A nanobody against ribosomal protein L7Ae

The target was ribosomal protein L7Ae from Peptococcus, or possibly one domain of it, a member of a family of RNA-binding proteins.

Target sequence: MLTNNDSDQKLLTLLGFAQRAKKVISGDANVRAFLKKRQVKLLILADDISNEAKERWQRKANEHQVPTIIAADKKRLGLSIGQSPRAIIGLLDDSFAKAIKECRMDTMKK

The site was mostly helical. One stretch supplied Q9, K10, T13, L14, F17, R20 and A21, and another supplied S95, F96, K98, A99, E102 and C103, with D93 in a nearby loop. The binder was a nanobody of 114 residues.

Starting nanobody: DVQLQESGGGLVQAGGSLRLSCAASGSILSFLIMGWWRQAPGKEREFVARIIIGRITDLADSVKGRFTISIDSAENTLALQMNRLKPEDTAVYYCFAIDDNEYWGQGTQVTVSS

Structure prediction before any mutation:
């Protein structure tokens, strides 16, 4: 009922910093390529994409043993990394990936 | 509005240890990222260590195994324990913190003599 923290905002702030540290990729083709190279540590899917698209990406990520989370929306994800709306973002760094996952889990414990 | 103040710098012989502290005017637990950068004379500022969401640490390769970053919530400080110091660790060390904004301290000098 009461929300005093925007769980997506902390994730978006971490994404912005990760982008400046050059630890983020985005876009369908780039994410597919980096998954094949085993360089993606976490996938983030916008919540406003279709359920079919979410399922497809979750299956693709699972094939590569990459965890996925669903957060924010295309517009907010794009803005967080200084770009146009993004359906999918890949984290290339274990520390940022772990931080984002744990930040999300902390919010869910509330 | 946030103020960061470093302390603990000084002169030390190679192989020695120093502990840097960074005091924050607000609650240190409110920052998403805190850490340390350093700048040697004539060089660009370089990343040293950071702690993300108060518990996930990331260190530069050049200091791994020698430096440890931690938060002392009781003292409301960020610490950098520096062991097995080398002359190349000589620099001004800056504390930084990130929430919606970026904040930087004034820096503290660390000098490692051979």
């Amino acid at each position: 009922m009461l929300t005093n923290n925007d769980s997506d905002q902390k994730l978006l702030t971490l994404l912005g910093f990760a982008q400046r540290a050059k630890k983020v990729i985005s876009g369908d083709a780039n994410v597919r390529a980096f998954l094949k190279k085993r360089q993606v540590k976490l996938l983030i899917l916008a919540d406003d994409i279709s359920n079919e698209a979410k399922e497809r990406w979750q299956r693709k990520a699972n094939e590569h043993q990459v965890p996925t989370i669903i957060a924010a929306d295309k517009k907010r994800l794009g803005l967080s990394i200084g770009q146009s709306p993004r359906a999918i973002i890949g984290l290339l760094d274990d520390s940022f990936a772990k931080a984002i996952k744990e930040c999300r889990m902390d919010t869910m414990k509330k | 509005d946030v103020q960061l103040q470093e302390s603990g710098g000084g002169l030390v012989q190679a192989g020695g240890s120093l502990r840097l502290s960074c005091a924050a005017s607000g609650s240190i637990l409110s920052f998403l990222i805190m850490g340390w950068w350093r700048q040697a004379p004539g060089k660009e500022r370089e990343f040293v260590a950071r702690i993300i969401i108060g518990r996930i640490t990331d260190l530069a390769d050049s200091v791994k195994g020698r430096f440890t970053i931690s938060i002392d919530s009781a003292e409301n400080t960020l610490a950098l324990q520096m062991n097995r110091l080398k002359p190349e660790d000589t620099a001004v060390y800056y504390c930084f913190a990130i929430d919606d904004n970026e904040y930087w301290g004034q820096g503290t000098q660390v000098t490692v003599s051979s």

Residues are numbered sequentially along each chain, without an antibody numbering scheme. All structures and effects on binding described here were computed, not measured. Each round mutated the best design so far, called the template, and was judged against it.

Round 1 introduced I33M+R50Y, which was predicted to diminish binding severely. In the template, I33 of CDR1 lay against target L14 and F17, and R50 of CDR2 against target F17 and F96. The mutant had no reliable pose. A longer chain or a rigid ring may have fitted poorly here, but their effects could not be separated.

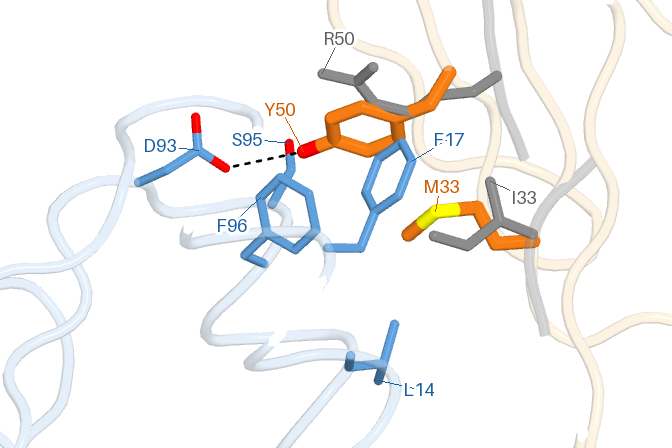
R50Y and I33M with target L14, F17, D93, S95 and F96; old side chains are gray, new ones orange and target residues blue. In every panel, a dashed line is a polar contact in that particular model; only those that persist from model to model count as bonds in the text.

With R50T alone, in round 2, the modelled interface deteriorated sharply, and no convincing complex emerged. Arginine can lay its long chain and flat guanidinium group against aromatic rings, and threonine was probably too short to reach the target's phenylalanines.

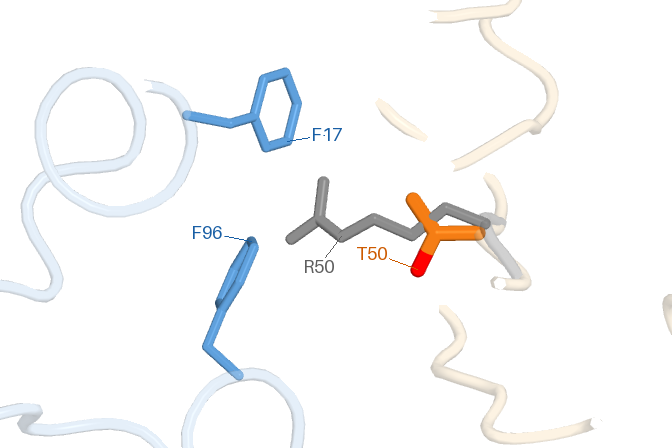
R50T laid onto the earlier pose, with target F17 and F96.

Round 3 combined I56Y+D100E and was predicted to boost binding. In CDR2, Y56 kept the isoleucine's contacts with target S95, K98 and A99, and also reached target E102, forming a hydrogen bond. In CDR3, E100 only grazed target Q9, whereas D100 had no steady partner. Binder D58 gained a hydrogen bond to target S95, and binder R55 settled against target E102 while losing its salt bridge to target D106. Tyrosine seemed the likelier contributor, though neither mutation was tested alone. This design became the template.

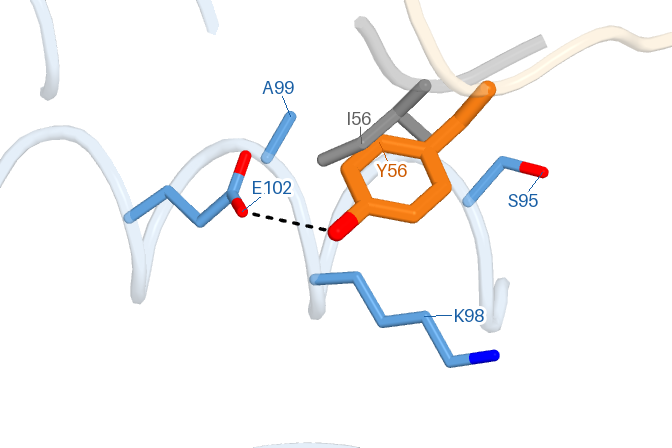
I56Y with target S95, K98, A99 and E102.

Y56F, in round 4, was computed to be highly unfavorable. Phenylalanine kept the ring and lacked only the hydroxyl, yet the nanobody could no longer be placed with confidence. This suggested that the hydrogen bond to target E102 mattered.

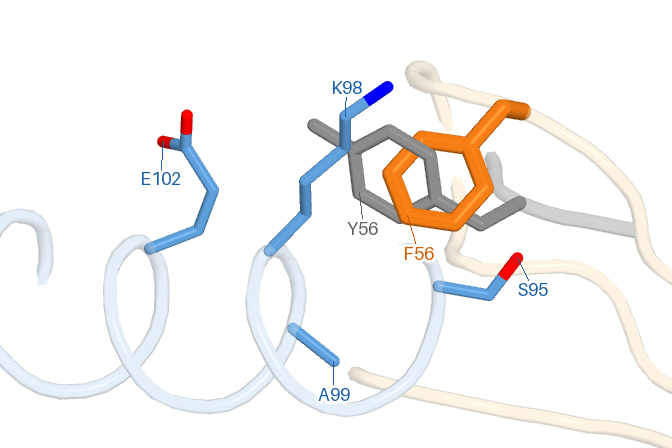
Y56F with target S95, K98, A99 and E102.

In round 5, the binder mutations D58R+E102T were predicted to be very harmful. D58 sat close to target D93, a like charge, so arginine might have seemed complementary. However, R58 found no steady partner, and the hydrogen bond to target S95 disappeared. In CDR3, T102 gave up the salt bridge to target R20, while binder R50 lost contact with target F96. Either mutation could have been responsible.

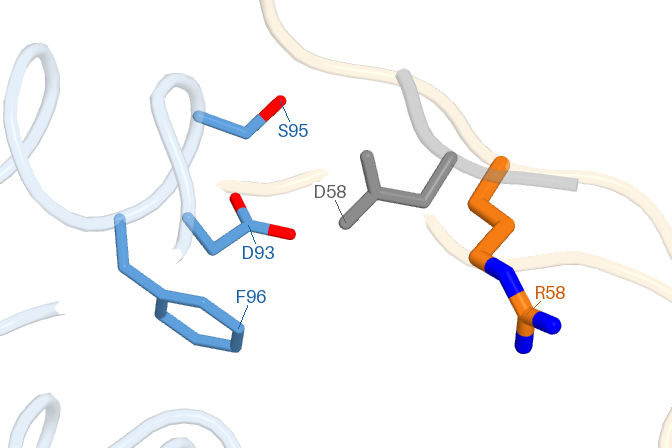
D58R with target D93, S95 and F96.

Round 6 tested L32Q, and the modelled interface deteriorated badly. This CDR1 leucine had rested on target K10 and T13, and the mutant yielded no dependable pose. Both target residues have nonpolar carbon atoms, which presumably suited leucine better than a polar amide.

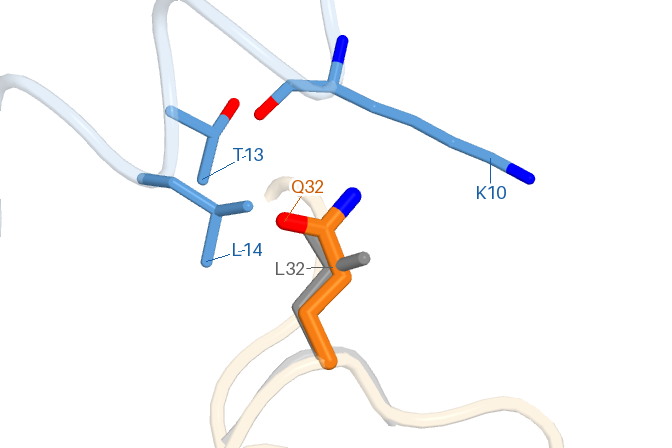
L32Q laid onto the earlier pose, with target K10, T13 and L14.

I33L+T57I, in round 7, was predicted to be harmless but brought no clear gain. L33 stayed on target F17 and exchanged target L14 for F96, while binder I52 picked up L14. In CDR2, T57 had only brushed target S95, and I57 made a backbone hydrogen bond to it. The packing seemed merely redistributed, and the template was retained.

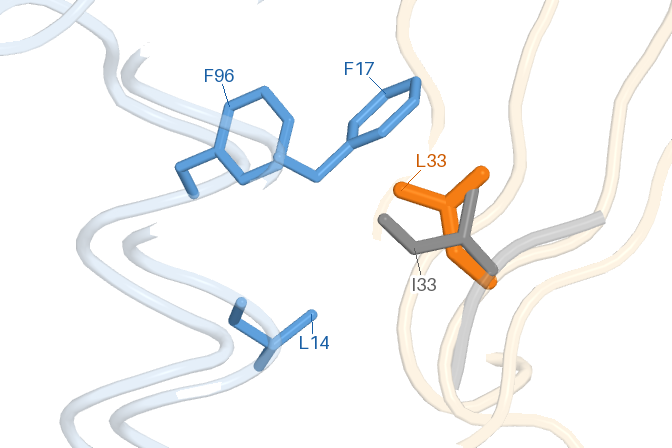
I33L with target L14, F17 and F96.

Round 8 made the binder mutations D58R+E102G, which were computed to be strongly unfavorable. No trustworthy pose remained. As in round 5, the acidic partners of target S95 and R20 were removed together, so their individual importance stayed unresolved.

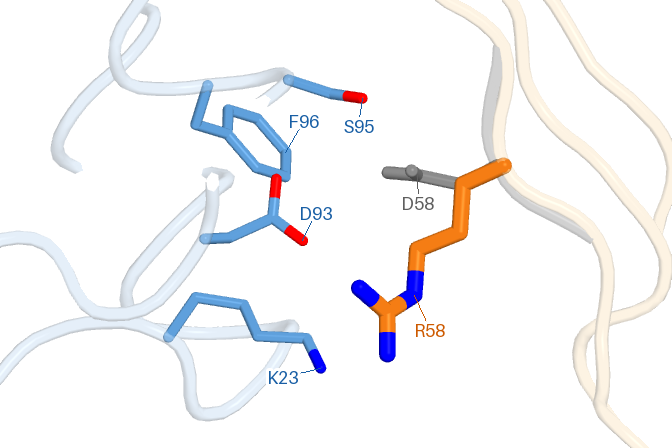
D58R laid onto the earlier pose, with target K23, D93, S95 and F96.

R55G+Y56I was predicted to diminish binding greatly in round 9. The nanobody adopted a different pose, with G55 lacking a steady contact and I56 lying against target Q9 and T13. Losing both the salt bridge and the hydrogen bond to target E102 plausibly left CDR2 unanchored.

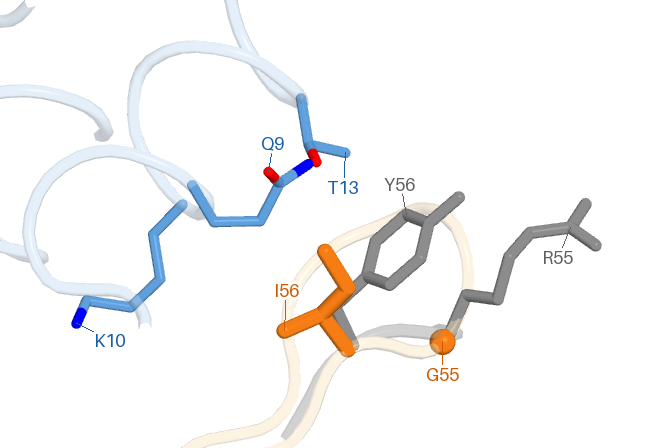
Y56I and R55G with target Q9, K10 and T13, the old binder laid onto the new pose.

In round 10, Y56T proved very harmful in the prediction, leaving the pose uncertain. Threonine offered a hydroxyl but much less reach and surface, which suggested that a hydroxyl alone could not replace tyrosine.

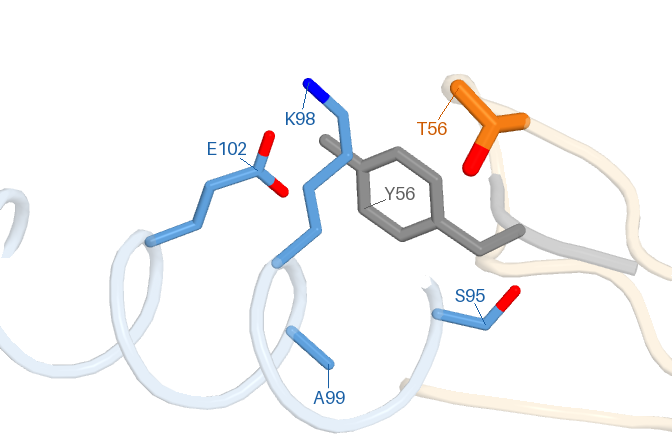
Y56T with target S95, K98, A99 and E102.

Round 11 brought L29S+I53L, and the modelled interface improved. Position 29 in CDR1 had no steady target contact before or after. In CDR2, L53 lay against target A99 and E102, as I53 had, and binder R55 lost its packing on target E102 but kept the salt bridge. These contacts did not explain the gain. Both mutations were carried into the new template.

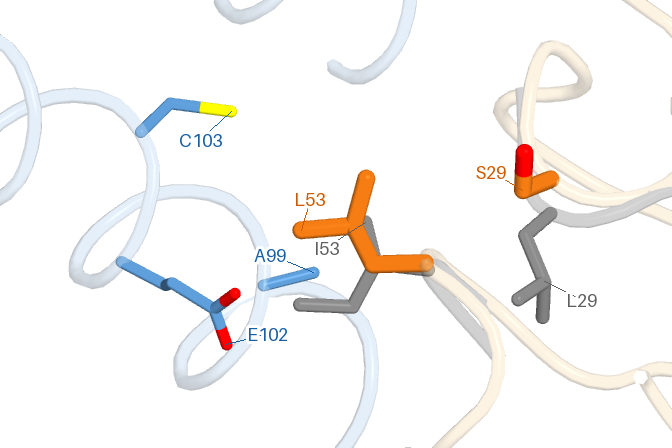
I53L and L29S with target A99, E102 and C103.

R50T+Y56G, in round 12, was computed to be deeply unfavorable and gave no credible complex. It shortened the side chain covering target F96 and removed the one spanning target S95, K98, A99 and E102. The result agreed with the earlier single mutations at both positions.

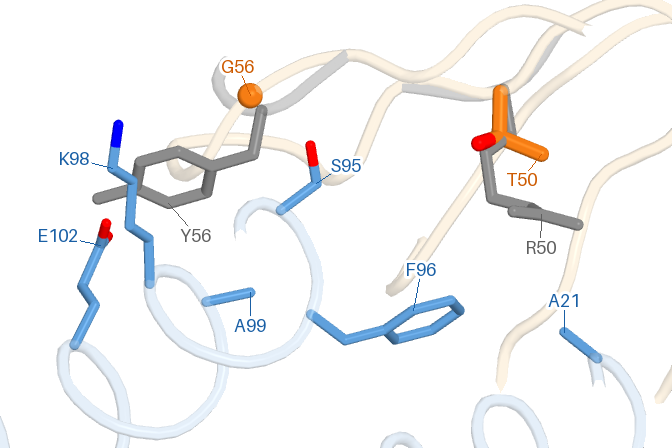
Y56G and R50T laid onto the earlier pose, with target A21, S95, F96, K98, A99 and E102.

With I52W+R55K in round 13, predicted binding diminished steeply, and the pose became unreliable. I52 had nestled against target S95, F96 and A99, where tryptophan may have been too bulky. Lysine kept the charge of R55 but might have paired less well with target E102. Neither explanation was isolated.

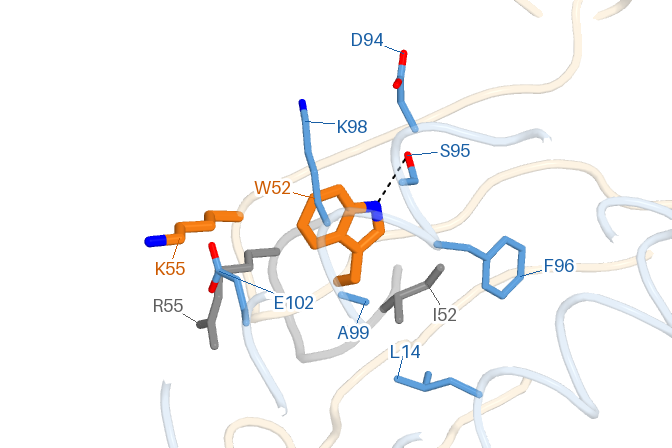
I52W and R55K with target L14, D94, S95, F96, K98, A99 and E102.

Round 14 tried Y56L, and the modelled interface deteriorated markedly. Leucine still touched target K98 and A99 but lost S95 and E102. The pose shifted, separating binder I52 from target A99 and binder L53 from target E102, and breaking the backbone hydrogen bond from binder T57 to target S95. Tyrosine apparently helped to hold the whole loop in place.

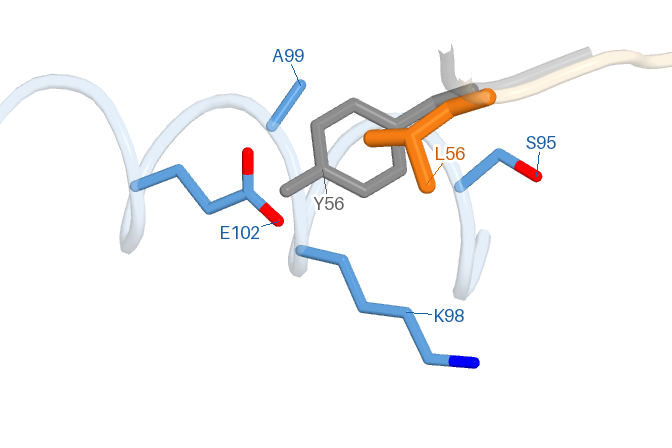
Y56L with target S95, K98, A99 and E102.

I98L, in round 15, was predicted to be helpful. This CDR3 residue kept its contact with target F17 and added T13. Nearby, binder L32 gained target L14, binder I33 gained target F96, and framework W37 met target F17. Moving the side chain's branch one carbon outward probably let the nonpolar surfaces fit more closely. The mutant became the template.

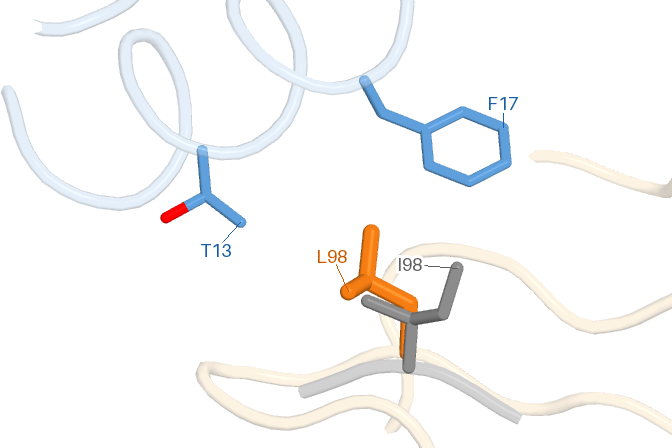
I98L with target T13 and F17.

Round 16 paired L53V+R55G and was computed to be highly unfavorable. L53 had covered target A99, E102 and C103, whereas the shorter valine only skimmed target L14 and A99. Glycine abolished the salt bridge to target E102, and binder T57 lost its backbone hydrogen bond. Added packing between binder Y56 and target E102 evidently did not compensate.

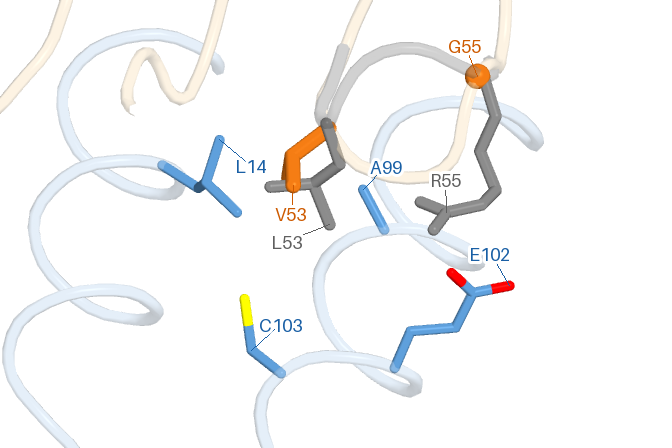
L53V and R55G with target L14, A99, E102 and C103.

In round 17, the CDR3 mutations F96M+E100F left the modelled interface about as good as before. M96 lay against target F17, as the phenylalanine had. F100 spread over target Q9, K10 and T13, where glutamate had only grazed Q9, but binder L32 lost target L14. Gains and losses may have cancelled, and the template stayed.

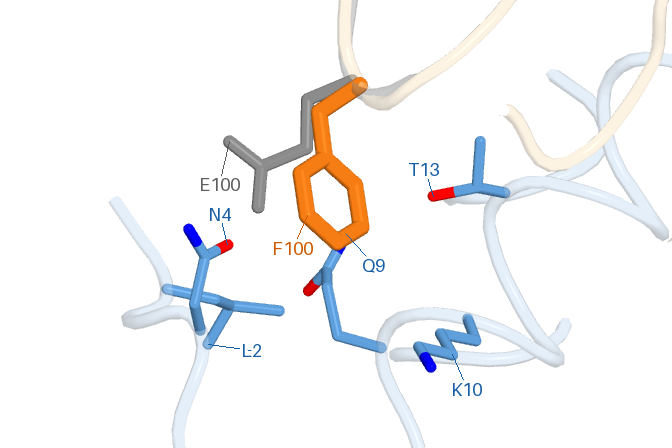
E100F with target L2, N4, Q9, K10 and T13.

T57I alone, in round 18, was computed to be neutral and was not adopted. Both residues formed a hydrogen bond to target S95 through the backbone, which probably explained why the side chain mattered little.

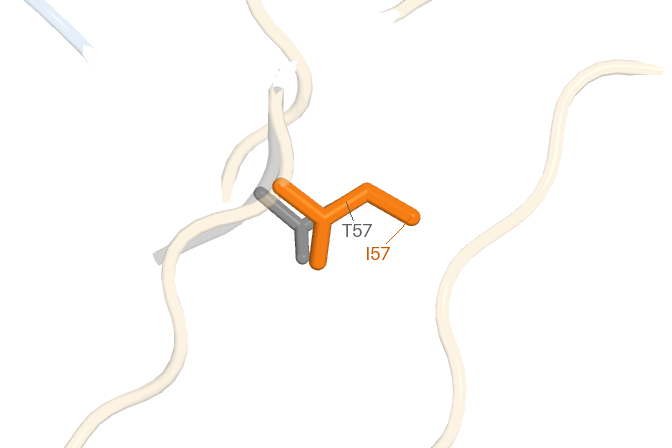
T57I, with no target residue close enough to be drawn.

Y56T+E100D, in round 19, was predicted to diminish binding greatly. T56 retained the packing on target S95, K98 and A99 and even a hydrogen bond to target E102, while position 100 brushed target T13 instead of Q9. Binder L53 gained target L14 but left target E102, and binder T57 lost its backbone hydrogen bond. Binder R55 regained target D106, and binder D58 packed against target S95. These mixed changes did not fully explain the decline, although it agreed with round 10.

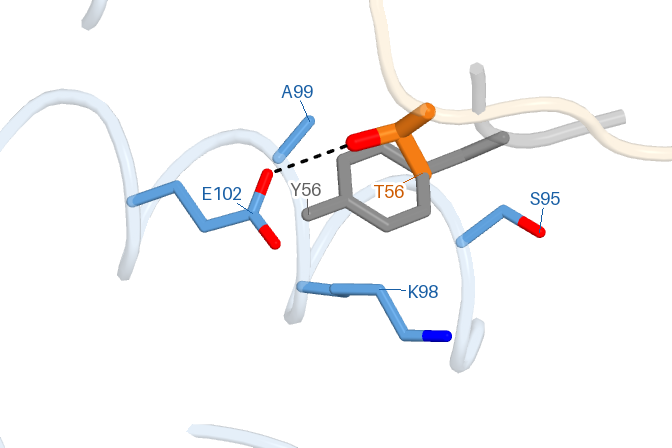
Y56T with target S95, K98, A99 and E102.

The best design was the template from round 15, carrying L29S+I53L+I56Y+I98L+D100E. Its interface was modelled with confidence, and it was predicted to bind far better than the starting nanobody.

Final nanobody: DVQLQESGGGLVQAGGSLRLSCAASGSISSFLIMGWWRQAPGKEREFVARIILGRYTDLADSVKGRFTISIDSAENTLALQMNRLKPEDTAVYYCFALDENEYWGQGTQVTVSS

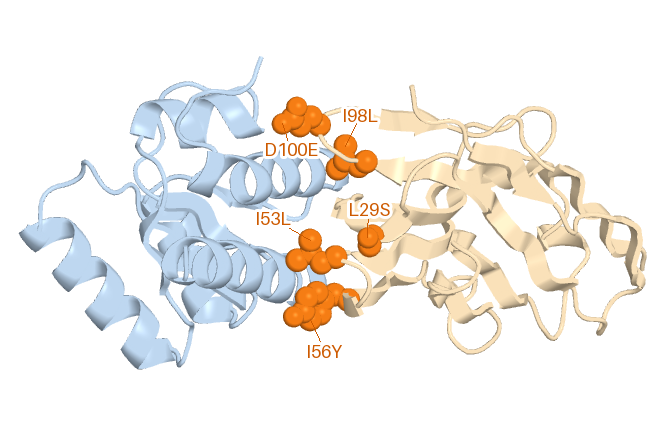
The final complex, with the target pale blue, the binder pale orange and side chains that differ from the start as orange spheres.

The predictions favored close nonpolar packing around target T13, L14, F17 and F96. On the binder, this meant leucine at 32 and 98, isoleucine or leucine at 33, and the long arginine at 50, supported by W37 and F96. Along the target's other helix, they favored isoleucine at binder position 52, leucine at 53 and especially tyrosine at 56, whose ring covered target S95, K98 and A99 while its hydroxyl could reach target E102. Binder position 57 accepted either threonine or isoleucine, and 100 tolerated phenylalanine alongside F96M.

The favored designs also kept binder R55 paired with target E102, binder D58 with target S95, and binder E102 with target R20, although these were only mutated in combinations. The changes to avoid, by these predictions, were glutamine at binder position 32, shortening R50, replacing Y56 even with a close relative, and removing the polar partners of target E102, S95 and R20.